How does a protein get a grip on a patch where acidic side chains sit among glycine-containing loops and a few nonpolar residues? Charged and backbone groups give up water when buried, so a binder has to offer both a matching shape and suitable polar partners. Here the patch belongs to a bacterial relaxase/mobilization nuclease domain-containing protein, and the binder is a 124-residue nanobody.

Target sequence, possibly a single domain: MATTKIFSISADDLAALNYIANPDKTDNGRLIITEGCSSDPLQASHDFAEIRKHGTDKSSVLAQHFIVCFKPGEITPERALQLGQEICEHFLKGEYQYFMTCYIDKNHTHLHVVFNKTNCIDGRTF

Starting nanobody: QVQLQESGGGLVQAGDSLRLSCAASGRTFSIAGTGWFRQAPGKEREFVAGIRRHGNNTHYADFVKGRFTISRDNVKNTVYLQMNSLKPEDTAVYYCAAKRRFGLLDRIEEYDYWGQGTQVTVSS

The two are predicted to dock like this:
């Protein structure tokens, strides 16, 4: 059974992006899918900040971090990423930038999604 | 609101090159992607090439791969279509279009804003 968690990122979205893009856990960066931003974490943080400049909200929140955990052997990394894209399409509706990775450490397959707080269409906060 | 203006069309000979430009104005920060479509007389409008505003993603229709290159200048809010080795069958009105939502670049129904088109005519 997959489990999910979501939490806000307020201090350092670049640190979060670097964390989820760890080459040791993402097959040297192979297991990365992005929407509306670069697959390089530094550039992705700039892409997020560009959109936040046009946002309507002064909240200290920068982004959201969404995690899906699978049991060992439950799903392949490639299928997990495909499922993650489907989840994000349903959840974010093509209106938010996101950076998604799949971790393949020895015990569990995880999806990590960091998505921008600011809606690209109208500037509202998530 | 986004407004799109194409330029660079014209009459050329088979084998020639043209560079089309699509200048965007208005709320350009909200553009997720830009595409080129074309419509020959009596045919449906078809996808040619697309490019995302951010990231490293371009997509080309099979019939133009290797001959056409799409590029962008986000400072000028302009997208270009370099068309090389033109053939008479490339004759069409070329339309620039922009989409607000992320998603596939080749889905015509996902494009929200359209330019008025620029004629490209390739004689043999």
């Amino acid at each position: 059974m997959a489990t999910t968690k979501i939490f806000s990122i307020s201090a350092d979205d670049l640190a979060a992006l670097n964390y989820i893009a760890n080459p040791d856990k993402t097959d040297n960066g192979r297991l990365i899918i992005t929407e509306g931003c670069s697959s390089d974490p530094l550039q992705a943080s700039h892409d997020f900040a560009e959109i936040r400049k046009h946002g309507t909200d002064k909240s200290s929140v920068l982004a959201q971090h969404f995690i899906v955990c699978f049991k060992p052997g439950e799903i392949t990394p490639e299928r997990a990423l495909q499922l993650g894209q489907e989840i994000c399409e349903h959840f974010l509706k093509g209106e938010y930038q996101y950076f998604m990775t799949c971790y393949i450490d020895k015990n569990h397959t995880h999806l990590h999604v960091v998505f921008n707080k600011t809606n690209c269409i109208d500037g509202r906060t998530f | 609101q986004v407004q799109l203006q194409e330029s660079g069309g014209g009459l050329v000979q088979a084998g020639d090159s043209l560079r089309l430009s699509c200048a965007a104005s208005g709320r350009t920060f909200s553009i997720a992607g830009t595409g080129w479509f074309r419509q020959a007389p009596g045919k449906e409008r078809e996808f040619v090439a697309g490019i995302r505003r951010h990231g490293n993603n371009t997509h080309y229709a099979d019939f133009v791969k290797g001959r056409f290159t799409i590029s962008r200048d986000n400072v000028k809010n302009t997208v270009y279509l370099q068309m090389n080795s033109l053939k008479p069958e490339d004759t069409a009105v070329y339309y620039c279009a922009a989409k607000r939502r992320f998603g596939l670049l080749d889905r015509i129904e996902e494009y929200d804003y359209w330019g008025q088109g620029t004629q490209v005519t390739v004689s043999s």

Numbering runs sequentially along each chain, without an antibody scheme. All structures and effects on binding are computed predictions, not measurements. Each trial edits the template, meaning the best design so far.

Q: What does Arg53Tyr do in the binder's CDR2?

A: It is predicted to be neutral, and the template stays. The arginine only grazes target Glu50, and tyrosine finds no steady partner, so little seems to be lost or gained.

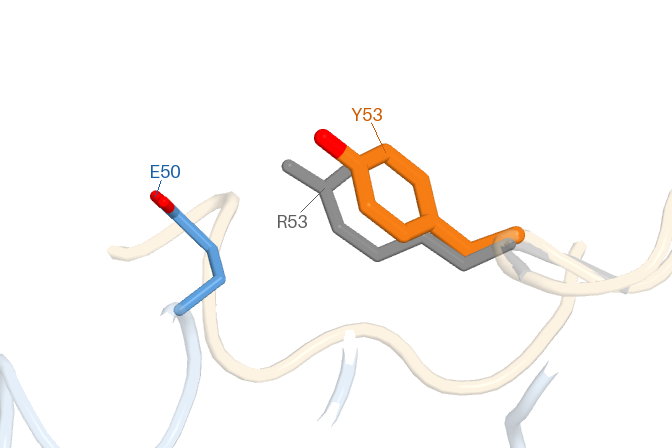
Arg53Tyr beside target Glu50, with the old side chain in gray, the new one in orange and target residues in blue. Dashes in these pictures mark polar contacts in a single prediction; only those that persist from model to model count as bonds in the text.

Q: How does Gly55Ala fare, in the same loop?

A: The variant is a poorer predicted binder and is dropped. Glycine lightly touches target Cys37 and Ser38. Alanine rests against Cys37, but binder His54 loses its contact with target Asp47, suggesting that even a methyl group shifts the loop.

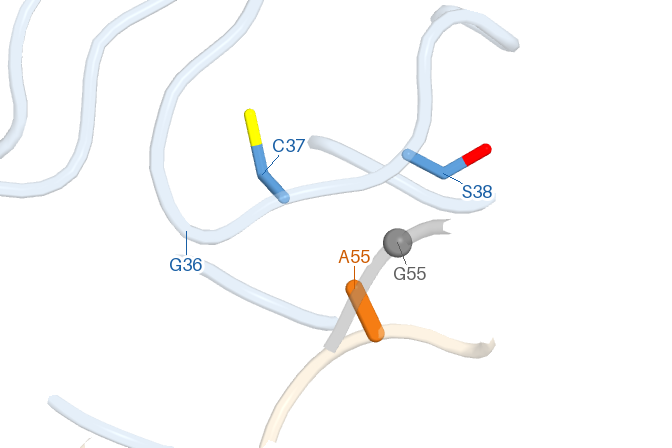
Gly55Ala with target Gly36, Cys37 and Ser38.

Q: What about Phe29Trp in CDR1?

A: This edit is predicted to be beneficial and enters the template. Phenylalanine lies against target His54. Tryptophan keeps that contact and reaches target Asp122 and Gly123, while binder Arg101 gains contact with target Gly94. The larger ring probably helps by covering more surface.

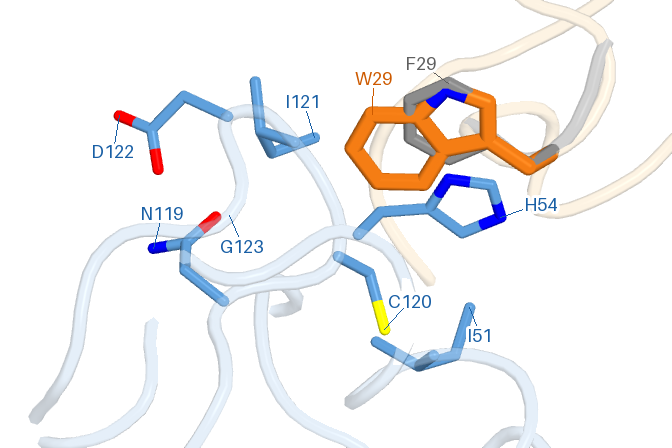
Phe29Trp with target residues including His54, Asp122 and Gly123.

Q: What happens when Gly55Thr is paired with Phe102Ile in CDR3?

A: The pair is predicted to be very harmful and is discarded. In the template, Gly55 skims target Cys37 and Ser38, while Phe102 nestles among target Glu35, Gly36, Gly94, Tyr96, Gln97 and Cys120, with a backbone-to-backbone hydrogen bond to Gly94. The variant cannot be placed reliably. Isoleucine may fill the ring's space badly, or threonine may crowd CDR2, but the effects cannot be separated.

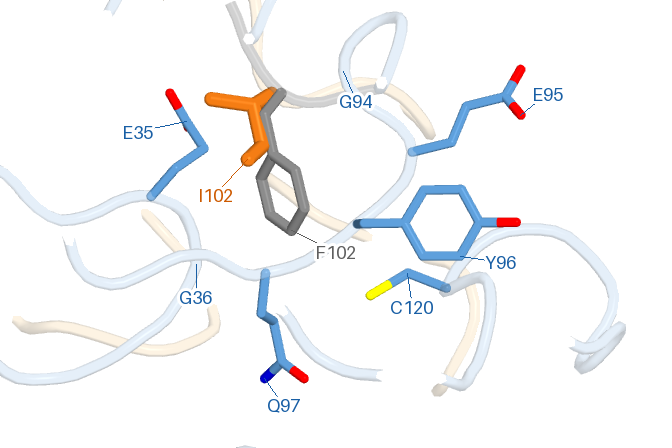
Phe102Ile laid onto the template's pose, with target residues including Glu35, Gly94, Tyr96 and Cys120.

Q: What follows from Ser30Arg in CDR1?

A: It gives a far poorer predicted binder, so serine stays. Serine just reaches target Cys120 and Ile121. Arginine hydrogen-bonds to the Ile121 backbone, but binder Arg27 loses its own bond to that backbone, and binder Trp29 loses target Asp122. The new bond seems to come at its neighbours' expense.

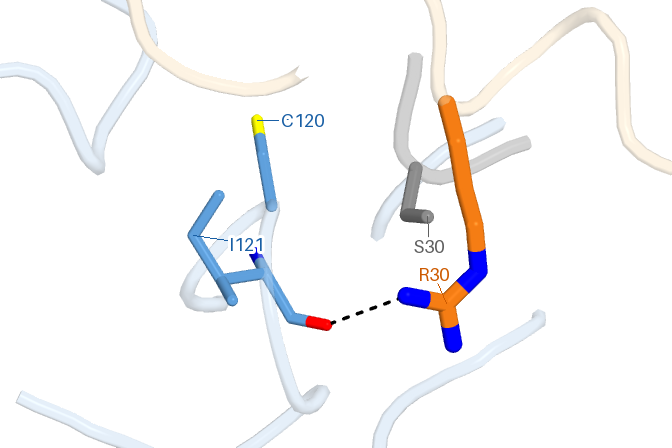
Ser30Arg with target Cys120 and Ile121.

Q: How does the binder respond to His54Lys in CDR2?

A: The edit is predicted to be strongly deleterious and is not kept. Histidine sits against target Asp47, whereas the lysine variant has no dependable pose. A positive charge near an aspartate looks attractive, but a flexible chain may be no substitute for a ring's packing.

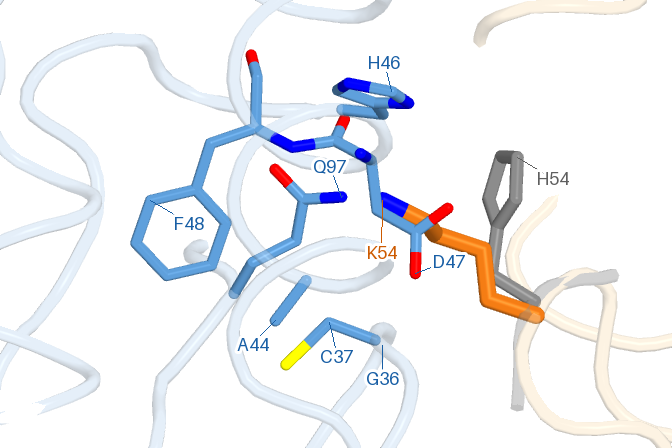
His54Lys laid onto the template's pose, with target residues including Gly36, Cys37 and Asp47.

Q: What do Trp29Leu and Arg100Val do together?

A: They make a much poorer predicted binder, and the template stands. Trp29 covers target His54, Asp122 and Gly123, while Arg100 in CDR3 only brushes target Gly94 and Ile121. The variant's placement is uncertain. Losing the broad ring is a plausible cause, though valine may contribute.

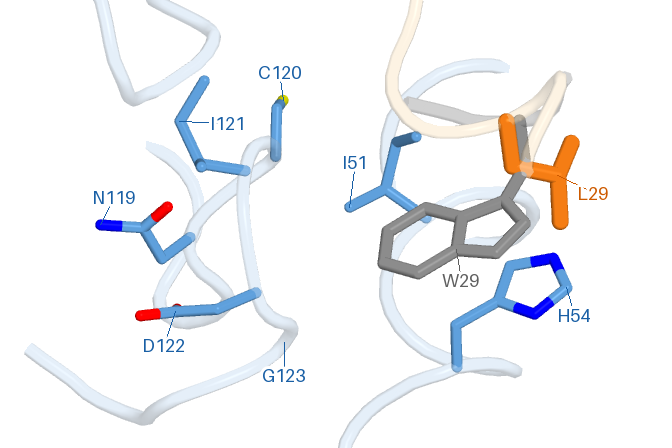
Trp29Leu laid onto the template's pose, with target residues including His54, Asp122 and Gly123.

Q: And Arg101Thr, in CDR3?

A: It is predicted to be very harmful, so arginine remains. Arg101 lies along target Gly94 and Glu95 and forms a salt bridge with the latter. No convincing complex emerges with threonine, which is short and uncharged and presumably cannot replace that pairing.

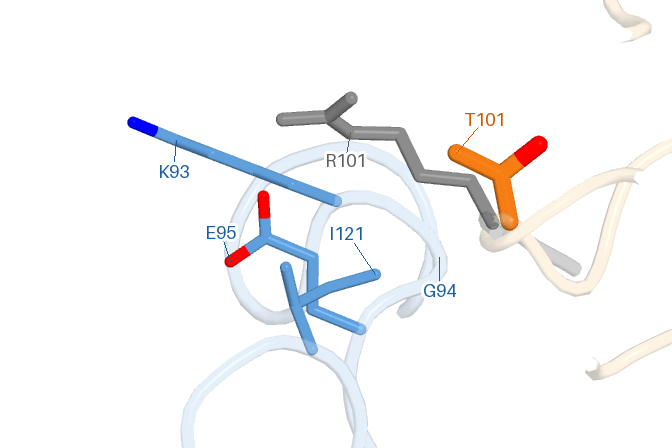
Arg101Thr laid onto the template's pose, with target Lys93, Gly94, Glu95 and Ile121.

Q: What is the effect of His54Trp in the binder?

A: The edit is predicted to be harmless but brings no clear gain, and is not adopted. Tryptophan keeps histidine's contact with target Asp47 and adds target Gly36, Cys37 and Ile51. The contacts do not explain why this wider footprint fails to help.

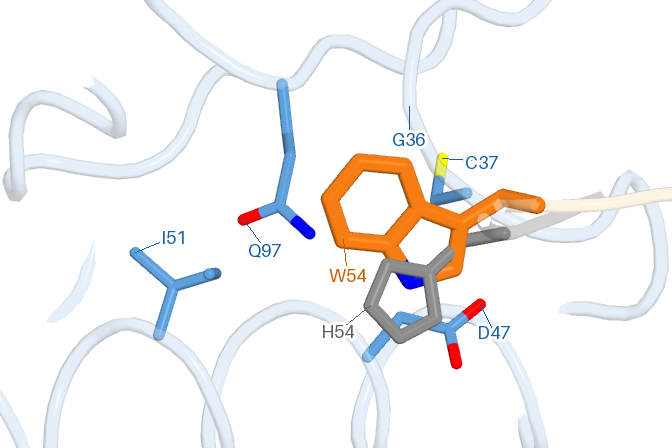
His54Trp with target Gly36, Cys37, Asp47, Ile51 and Gln97.

Q: How do Ser30Tyr and Arg52Thr fare as a pair?

A: They are predicted to be deleterious and are left behind. Tyrosine presses against target Cys120, Ile121 and Asp122, where serine makes little contact, but threonine gives up the CDR2 salt bridge from Arg52 to target Glu35. Binder Arg27 and Trp29 again lose target Ile121 and Asp122, respectively, and binder Arg101 trades contact with target Gly94 for a hydrogen bond to the target's Lys93 backbone. Either crowding in CDR1 or the missing charge could be responsible.

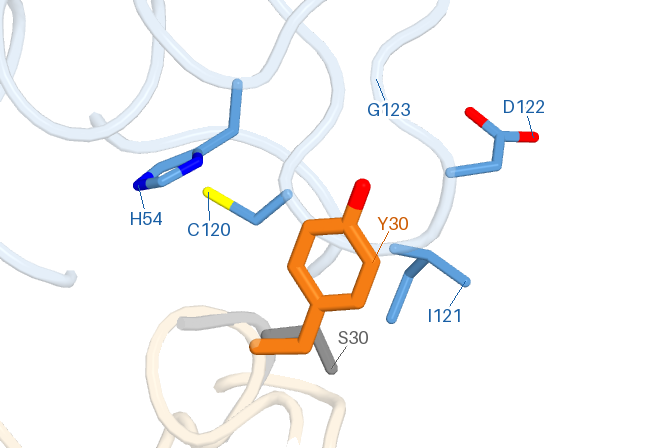
Ser30Tyr with target residues including Cys120, Ile121 and Asp122.

Q: What does His54Tyr do in the binder?

A: It yields a better predicted binder, which becomes the template. Tyrosine retains target Asp47 and adds Gly36 and Ile51, while binder Arg101 exchanges its contact with target Gly94 for a bond to the Lys93 backbone. Tryptophan reaches these residues too, without benefit, so the fit of the ring may matter more than its area.

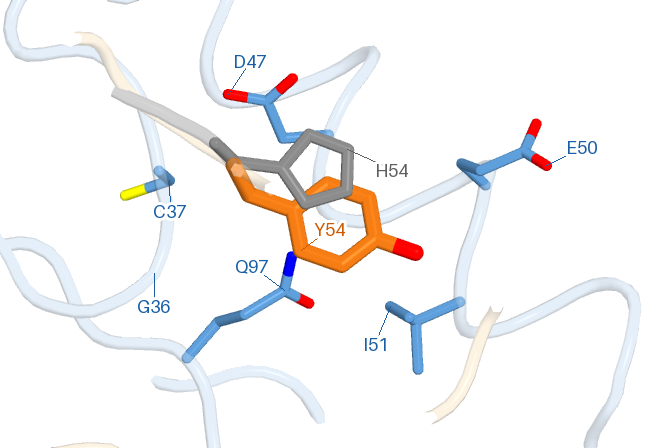
His54Tyr with target residues including Gly36, Asp47 and Ile51.

Q: Where does Trp29Ser lead?

A: To a far poorer predicted binder, which is set aside. In this template, Trp29 leans on target His54 and Cys120. With serine, the binder finds no reliable position. This single edit supports the inference that a large side chain is needed here.

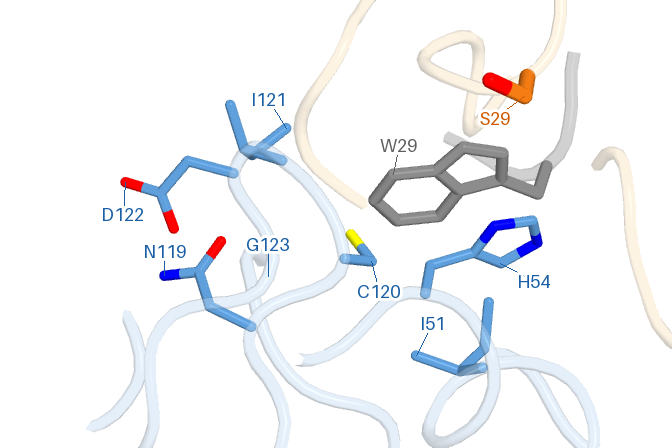
Trp29Ser laid onto the template's pose, with target residues including His54 and Cys120.

Q: What comes of combining Arg52Val and Tyr54Pro?

A: The combination is predicted to be harmful and is not carried forward. Valine loses the salt bridge to target Glu35, and proline keeps target Gly36 and Asp47 but not Ile51. Binder Arg101 also loses its bond to target Lys93, and binder Phe102 its contact with target Glu95. Lost charge, reduced packing or a stiffer backbone could each play a part.

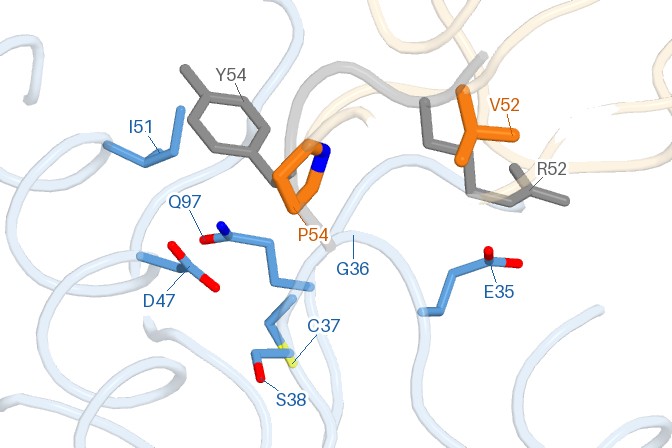
Tyr54Pro and Arg52Val with target residues including Glu35, Gly36, Asp47 and Ile51.

Q: What about Arg52Lys with Asn56Asp, both in CDR2?

A: Together they are predicted to be helpful, and both join the template. Lysine preserves the salt bridge to target Glu35, and aspartate lightly touches target Ser38, where asparagine has no steady partner. These small contact changes do not explain the gain, and neither edit can be credited alone.

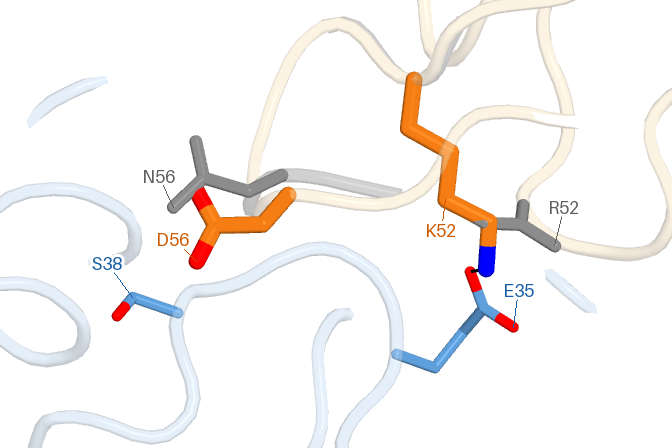
Arg52Lys and Asn56Asp with target Glu35 and Ser38.

Q: How does Arg27Lys in CDR1 turn out?

A: It is predicted to be neutral, leaving the template unchanged. Here Arg27 only grazes target Ile121. Lysine makes no lasting contact, and binder Arg101 comes to rest against Ile121. Position 27 appears peripheral in this template.

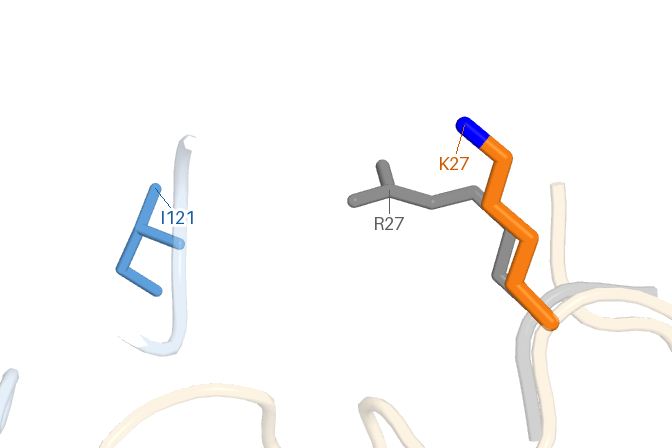
Arg27Lys with target Ile121.

Q: What does Gly103Glu do in CDR3?

A: The result is a poorer predicted binder, so glycine stays. Its backbone hydrogen-bonds to target Glu35, whereas glutamate holds no steady contact, although binder Trp29 gains target Cys120. Repulsion between the carboxylates, or the loss of glycine's flexibility, may break the bond.

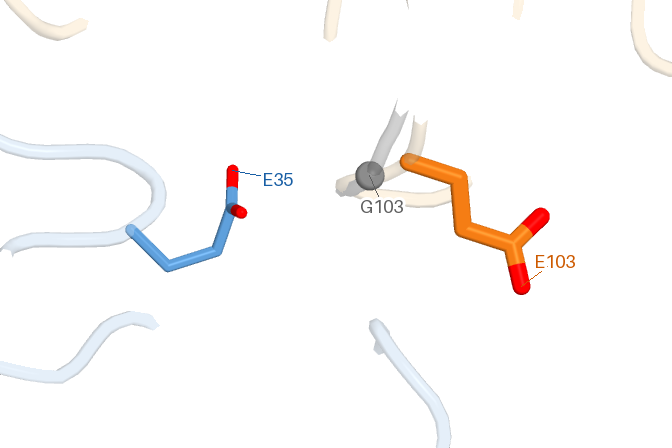
Gly103Glu with target Glu35.

The best design overall carries Phe29Trp, Arg52Lys, His54Tyr and Asn56Asp. It is a far better predicted binder than the start, with a confidently modelled interface.

Final sequence: QVQLQESGGGLVQAGDSLRLSCAASGRTWSIAGTGWFRQAPGKEREFVAGIKRYGDNTHYADFVKGRFTISRDNVKNTVYLQMNSLKPEDTAVYYCAAKRRFGLLDRIEEYDYWGQGTQVTVSS

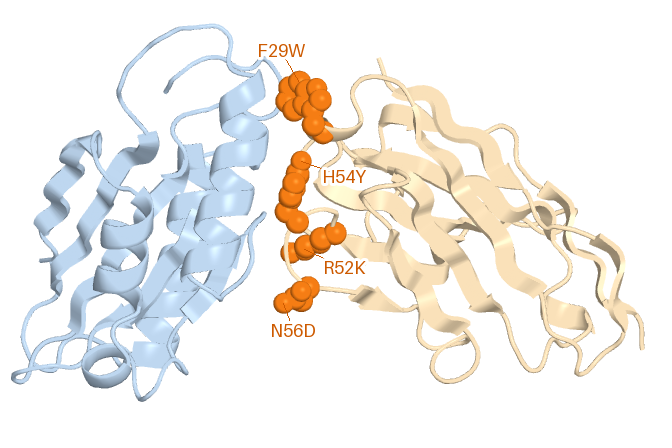
The final complex, with the target in pale blue, the binder in pale orange and side chains that differ from the start as orange spheres.

For this target, the predictions favor an aromatic side chain from each binder loop. Trp29 lies against target His54, and Tyr54 covers target Gly36, Asp47, Glu50 and Ile51. Phe102 sits among target Glu35, Gly36, Gly94 through Gln97, and Cys120, although it is never edited alone. They also favor positive partners for the target's glutamates, with binder Lys52 facing Glu35 and binder Arg101 facing Glu95, and they support Asp56 in company with Lys52. Hydrogen bonds involving backbone tie binder Arg101, Phe102 and Gly103 to target Lys93, Gly94 and Glu35, respectively.

The predictions favor leaving binder Ser30, Gly55 and Gly103 small. They argue against shrinking position 29, placing lysine at 54 or removing the charge at 101, and, from paired edits only, against an uncharged residue at 52.